Q: Which surface of the target does this nanobody cover?

A: It lies across a mostly helical face of a nucleotidyltransferase and an adjoining loop, where hydrophobic side chains sit among charged ones. All structures and binding outcomes here are computed predictions, not assay measurements.

Q: The target sequence is: MKEDSVYLNHILDSIKNVFSDTKNFTLEKFLGNRQVKDAVTRNVEIIGEAVKRLSKETQQDYSDVPWQKIARTRDMLIHHYFDVDDQQLWKIVEDDLPKLKVSIEKILNKNI

The starting nanobody is: EVQLVESGGGLVQAGGSLRLSCVASGIDISNARLAWYRQPPGNERDWVATISPSKTGYADSVKGRFTVSRDNAKNTLYLQMNSLEPEDTATYYCWDVGGDIWGQGTLVTVSS

Predicted complex (target, then binder):
Amino acid sequence: MKEDSVYLNHILDSIKNVFSDTKNFTLEKFLGNRQVKDAVTRNVEIIGEAVKRLSKETQQDYSDVPWQKIARTRDMLIHHYFDVDDQQLWKIVEDDLPKLKVSIEKILNKNI
Amino acid sequence: EVQLVESGGGLVQAGGSLRLSCVASGIDISNARLAWYRQPPGNERDWVATISPSKTGYADSVKGRFTVSRDNAKNTLYLQMNSLEPEDTATYYCWDVGGDIWGQGTLVTVSS
């Protein structure tokens, strides 16, 4: 409960970093920029780790968020860093992280 | 200063159409990642559509009925909404994802 706000803010900060690093990027520009890819990968790892530390109560109260999928992505990055598909990472940036940001902000505004 | 201002909402019969506008100032939207979200009464904000330099994306519930577009000369984001259903009733927000700026919203009410 009290620790959840720490982890929720870590998730939010990491999402904001990804958005700043990829601002005005196309997929083509992302694929050609190793430094930005590495920065995005690091932030997604932080997000997944913070999700794994959230209380089960919070995860159950907001079960429409795919908490397990997010945490699994972090596990993939740690154990199989060679197999991270750049196009899949870009899909996370474009599709998943904006939705997650809105969800995290809602949780922070309601409960913490 | 950056501002996003939505307009074009109103009361419409089921099966009807509306076109929402989001006029941006203080930023150039040509290469921005922009999104439409909606908040049904008493509910959370839900993703509707995203437009980036490389692609568009839609929530399953609006795919085929809604079209997101932009007019760079007018610095304006649009959402064309066709075949409206009562479940589309919500306040619609535009969001500059990279800059993290939200508009104030425009209300759409779809009556049966």

With each chain numbered sequentially, rather than by an antibody scheme, how do they meet?

A: In the binder's CDR3, W95 and V97 rest against target F19 and P98, while D100 forms a salt bridge with target K101. In CDR2, S52 hydrogen-bonds to target E94, and K55 pairs with target E94 and D95. Framework residues Y37 and W102 cover target V102.

Q: What does V97->I do in CDR3?

A: It is predicted to be advantageous. Isoleucine touches target F19 and P98 just as valine does, and its extra carbon may fill the space a little differently. Binder R33 also gains a hydrogen bond to target T22. This variant becomes the best design so far.

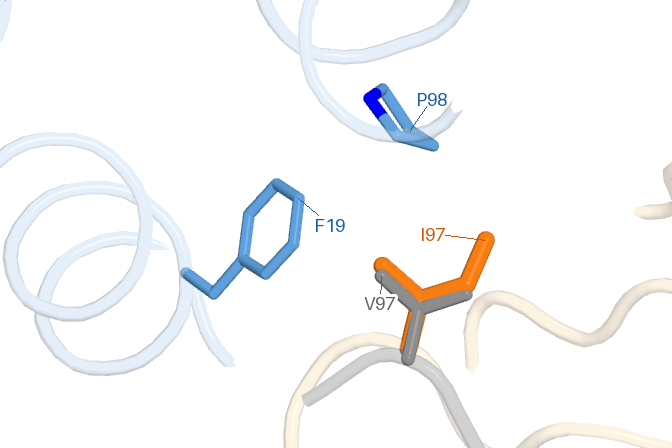
V97->I beside target F19 and P98, with the old side chain gray, the new one orange and target residues blue. Dashes in these pictures mark polar contacts in a single prediction; only those that persist from model to model count as bonds in the text.

Q: What about adding R33->W in CDR1?

A: That is expected to reduce affinity sharply. Arginine hydrogen-bonds to target T22, including its backbone, and a rigid indole may be unable to replace those bonds. The variant has no reliable pose, so its contacts are unknown, and arginine stays.

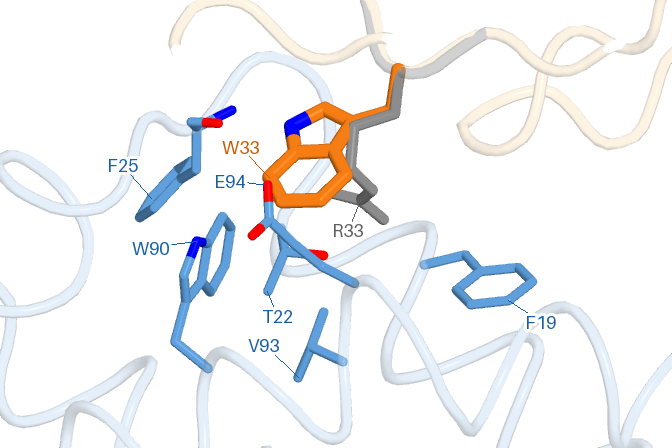
R33->W overlaid on the earlier pose, near target F19, T22, W90 and V93.

Q: And G98->R in CDR3?

A: It is predicted to be very damaging and is dropped. Glycine only grazes target F19, S20 and K23. With arginine, the binder cannot be placed confidently, so crowding or lost loop flexibility is only a possible explanation.

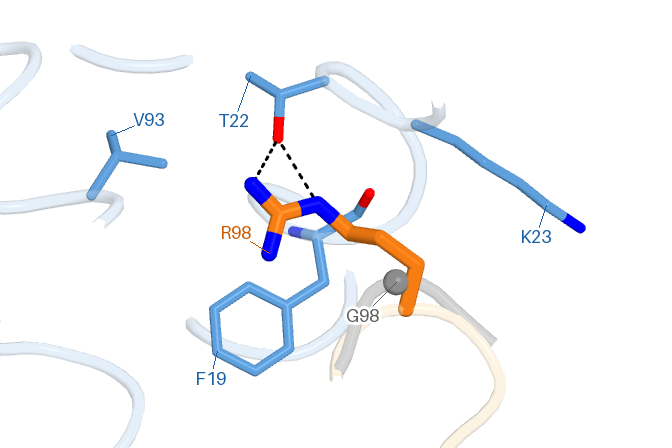
G98->R with target F19, T22, K23 and V93.

Q: How does A32->P + R33->Y + G99->K fare?

A: A large loss of affinity is expected. Binder A32 and G99 only brush target N24 and K23, respectively, while R33 supplies the bonds to target T22. No dependable pose emerges, and the blame cannot be divided among the substitutions. None is kept.

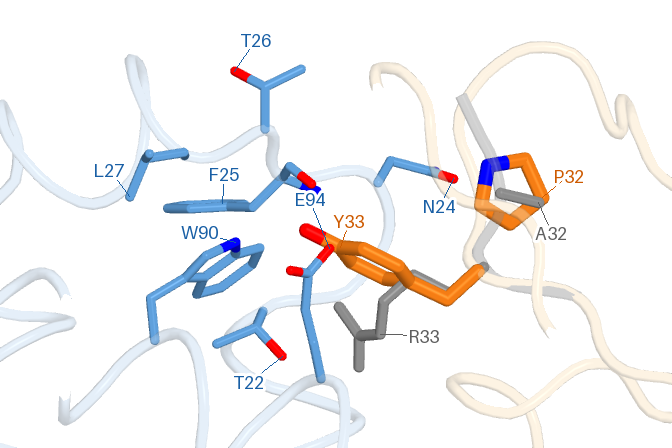
R33->Y and A32->P overlaid on the earlier pose, near target T22, N24, F25 and W90.

Q: What happens with R33->W + I97->V + G98->R?

A: The combination is expected to enhance affinity and becomes the best design so far. Binder W33 gives up arginine's bonds to target T22 and lies against target F19, W90, V93 and E94. Binder R98 stretches along target F19, T22 and K23, hydrogen-bonding to the backbone of T22 and F25. The restored valine still touches target F19 and P98.

Elsewhere, binder D46 gains a salt bridge to target K106, binder K55 loses its bridge to target E94, and binder W95 leaves target F19.

R33->W and G98->R are each predicted to be damaging alone, so they may cooperate, with the new arginine taking over the target loop while tryptophan covers the hydrophobic patch. Valine may also make room for them, but its share is not isolated.

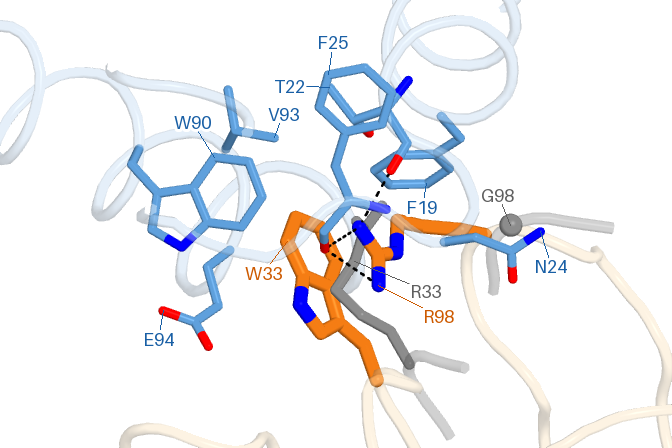
R33->W and G98->R among target F19, T22, F25, W90, V93 and E94.

Q: From there, what does S54->D + W95->R + V97->A do?

A: It is predicted to be severely damaging and is set aside without a trustworthy pose. Binder S54 hydrogen-bonds to target E94, which aspartate could repel. Binder W95 covers target P98, K101 and V102, and binder V97 meets target F19 and P98, so their replacements probably sacrifice hydrophobic contact. Any of these could be responsible.

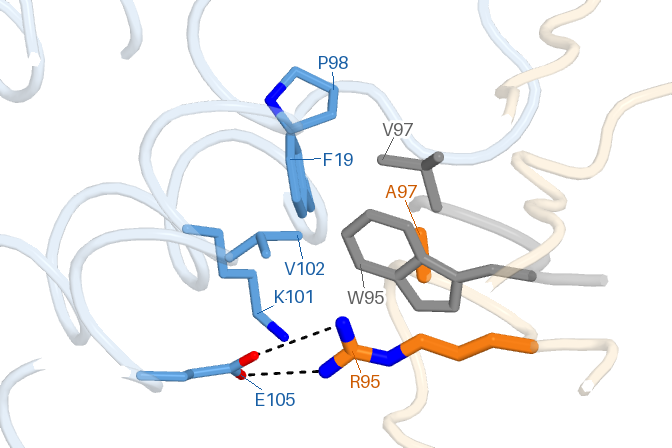
W95->R and V97->A with target F19, P98, K101, V102 and E105.

Q: How about S52->I + K55->L + R98->Y?

A: This is expected to reduce affinity greatly and is not kept. It removes serine's hydrogen bond to target E94, lysine's salt bridge to target D95 and arginine's bonds to the target loop. The new arrangement is too uncertain to show which loss matters.

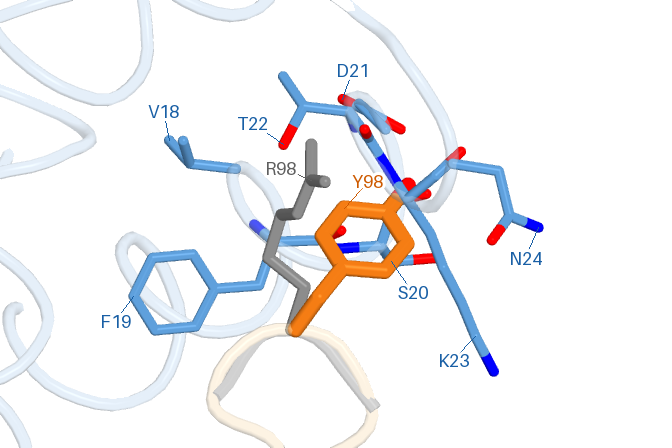
R98->Y overlaid on the earlier pose, beside target V18 through N24.

Q: And W33->T + S54->T + G99->R?

A: That set is predicted to be highly damaging, so the best design so far stands. Threonine seems too small to replace tryptophan against target F19, W90, V93 and E94. However, the binder also changes beside target E94 and K23, and no reliable pose is available to clarify the cause.

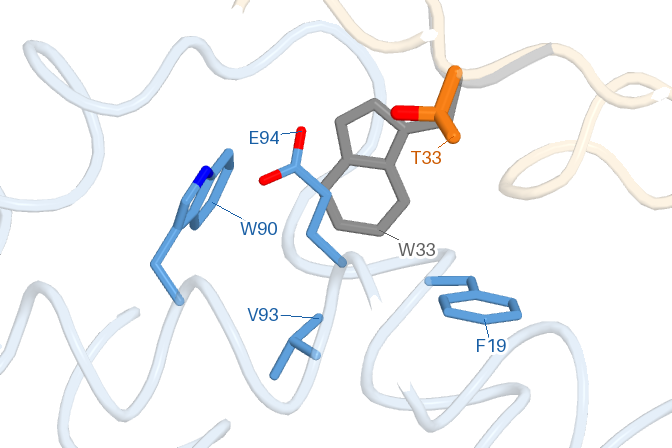
W33->T overlaid on the earlier pose, facing target F19, W90, V93 and E94.

Q: What does R98->N do alone?

A: It is expected to reduce affinity substantially. Asparagine touches target K23 and bonds to the backbone of target F19, but lacks arginine's bonds to target T22 and F25, probably for want of reach. Binder W33 shifts its contact from target W90 to P98, which binder V97 no longer touches. Arginine stays.

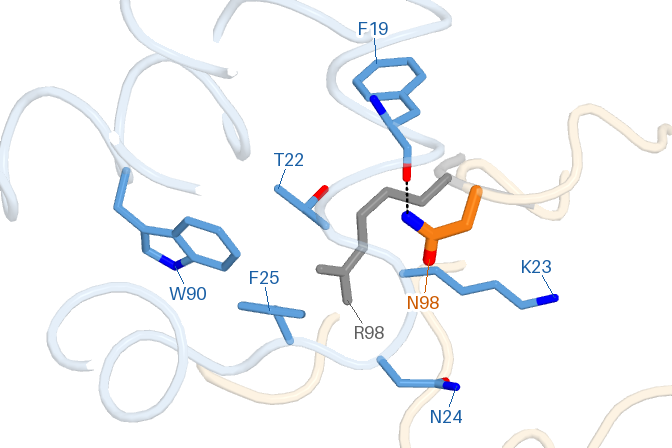
R98->N with target F19, T22, K23 and F25.

Q: What about K55->F in CDR2?

A: It is predicted to be strongly advantageous, giving a new best design so far. Phenylalanine lies against target E94 and D95, as lysine does, but gives up the salt bridge to D95. Binder S54 gains a hydrogen bond to target W90.

An exposed salt bridge often contributes little because water competes for both charges. A rigid ring may cover the carbon portions of these acidic residues better and help seat CDR2.

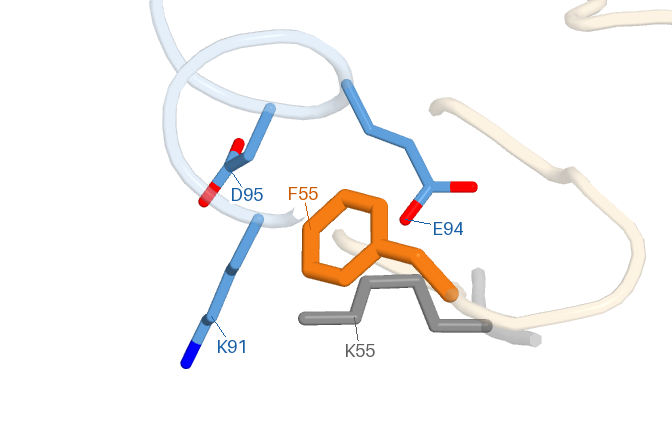
K55->F beside target K91, E94 and D95.

Q: With that phenylalanine in place, how does R98->I fare?

A: It is predicted to be very damaging and is discarded. Isoleucine retains contact with target F19 and K23, but its side chain cannot hydrogen-bond to the loop backbone. The pose also shifts, suggesting that arginine helps position the binder.

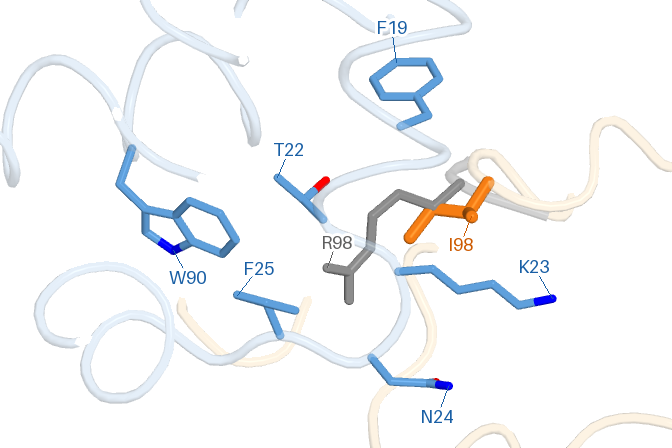
R98->I near target F19, T22, K23 and F25.

Q: And R98->L?

A: A steep drop in affinity is expected, so arginine remains. Of arginine's partners, leucine keeps only target F19, and binder W95 loses contact with target K101. Hydrophobic contact alone apparently cannot replace the backbone bonds.

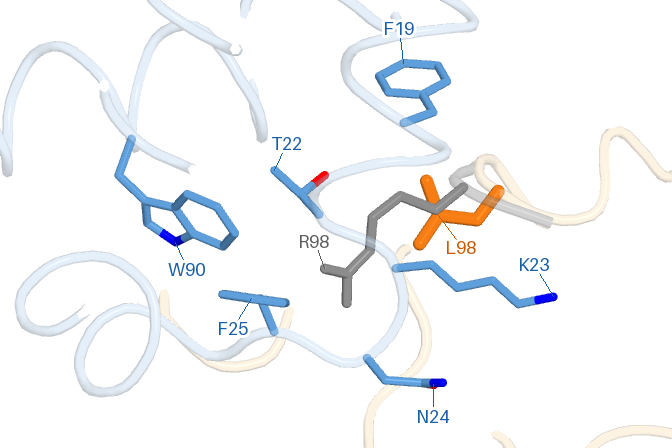
R98->L alongside target F19, T22, K23 and F25.

Q: What does F55->P do?

A: It is predicted to be severely damaging and is not adopted. The ring against target E94 and D95 is gone, and the binder's placement becomes uncertain. Proline restricts the backbone and may distort the CDR2 turn as well as covering less surface.

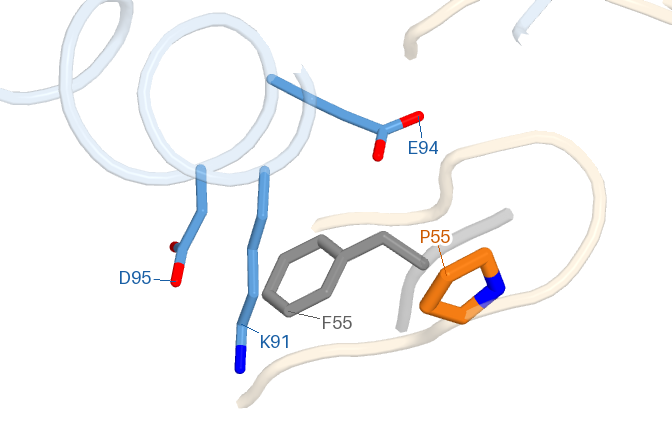
F55->P overlaid on the earlier pose, near target K91, E94 and D95.

Q: What happens with R98->G?

A: Restoring the original glycine is expected to reduce affinity greatly. It makes no lasting target contact, and binder F55 loses touch with target E94. Whatever flexibility glycine offers seems not to repay the loss of arginine's hold on the loop, so it is rejected.

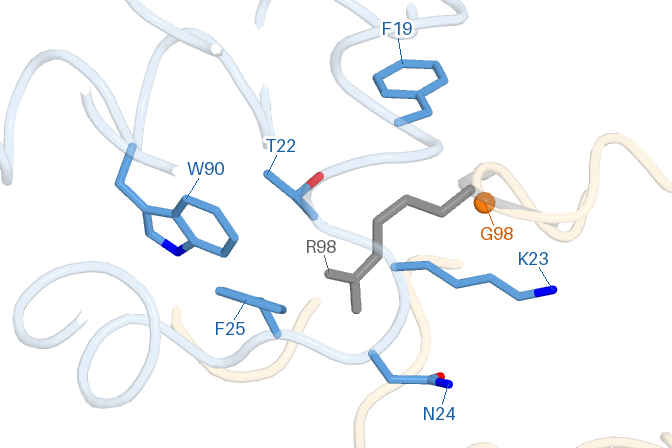
R98->G with target F19, T22, K23 and F25.

Q: How about R98->A?

A: This too is predicted to be highly damaging and is left behind. Alanine only skims target F19, the loop bonds disappear, and binder F55 again loses target E94. That suggests a change in CDR3 can affect how CDR2 sits.

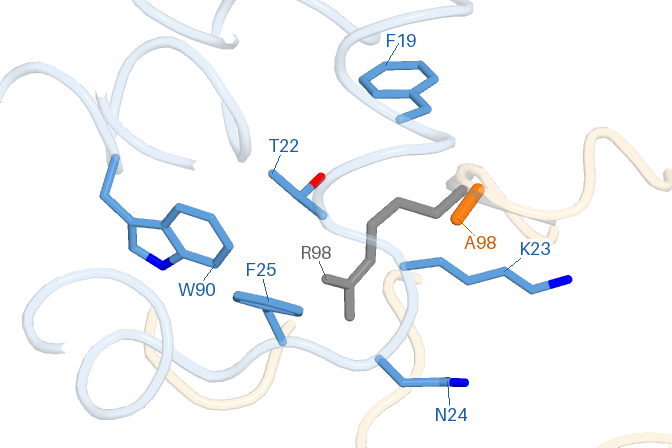
R98->A facing target F19, T22, K23 and F25.

Q: What about V97->M?

A: It is expected to reduce affinity sharply, so valine stays. Methionine keeps the contact with target P98 but not F19. Binder S54 also loses its bond to target W90, and binder F55 its contact with target E94. A longer, flexible chain may fit less well here than beta-branched valine or isoleucine.

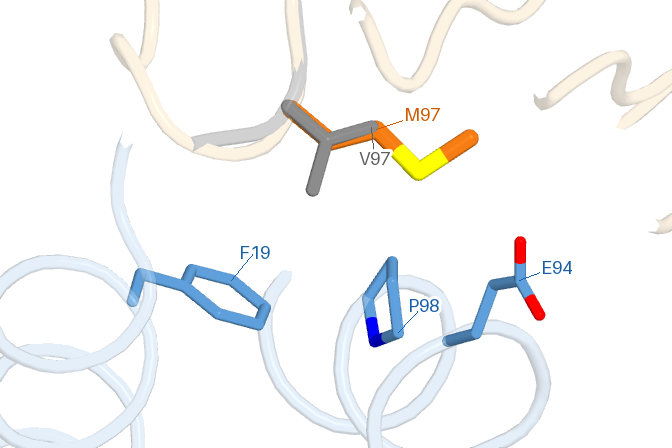
V97->M with target F19, E94 and P98.

Q: And S54->T alone?

A: It is predicted to be tolerated, with essentially no change, and serine is retained. Threonine's hydroxyl preserves the bond to target E94, while the bond to target W90 is lost. New contact with target L27, and new bonds from binder N31 to the backbone of target N24 and F25, may compensate.

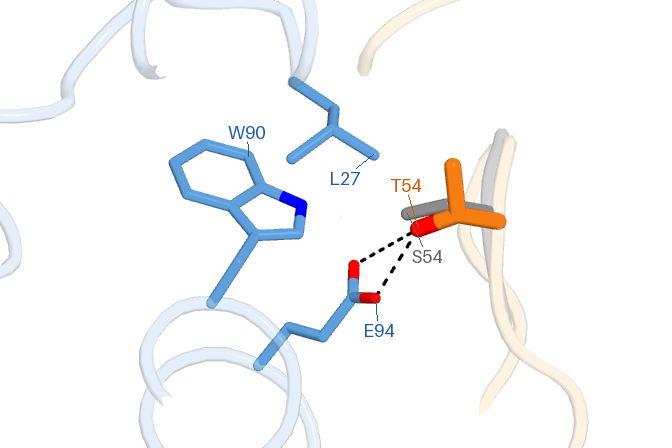
S54->T beside target L27, W90 and E94.

Q: Which design comes out best overall?

A: The one carrying R33->W + K55->F + G98->R relative to the start. Its interface is modelled with confidence, and its predicted binding is far better than the starting nanobody's.

Its sequence is: EVQLVESGGGLVQAGGSLRLSCVASGIDISNAWLAWYRQPPGNERDWVATISPSFTGYADSVKGRFTVSRDNAKNTLYLQMNSLEPEDTATYYCWDVRGDIWGQGTLVTVSS

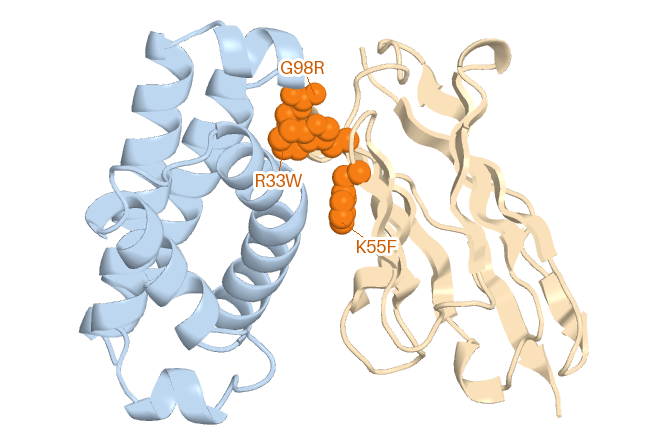
The whole final complex, with the target pale blue, the binder pale orange and side chains that differ from the start as orange spheres.

Q: What does this target want from a binder?

A: The predictions favor arginine at binder position 98, reaching the backbone of target T22 and F25, together with tryptophan at binder 33 over target F19, W90 and V93. That preference depends on context, since the pair's benefit appears only in a joint change with valine at binder 97.

In CDR2, they favor phenylalanine at 55 against target E94 and D95, and accept serine or threonine at 54. Binder S52, W95 and D100 and the framework aromatics over target V102 complete the core contacts, though no variant isolates their contributions.

Once this arrangement is in place, the predictions argue against shorter or purely hydrophobic side chains at binder 98, methionine at 97 and proline at 55.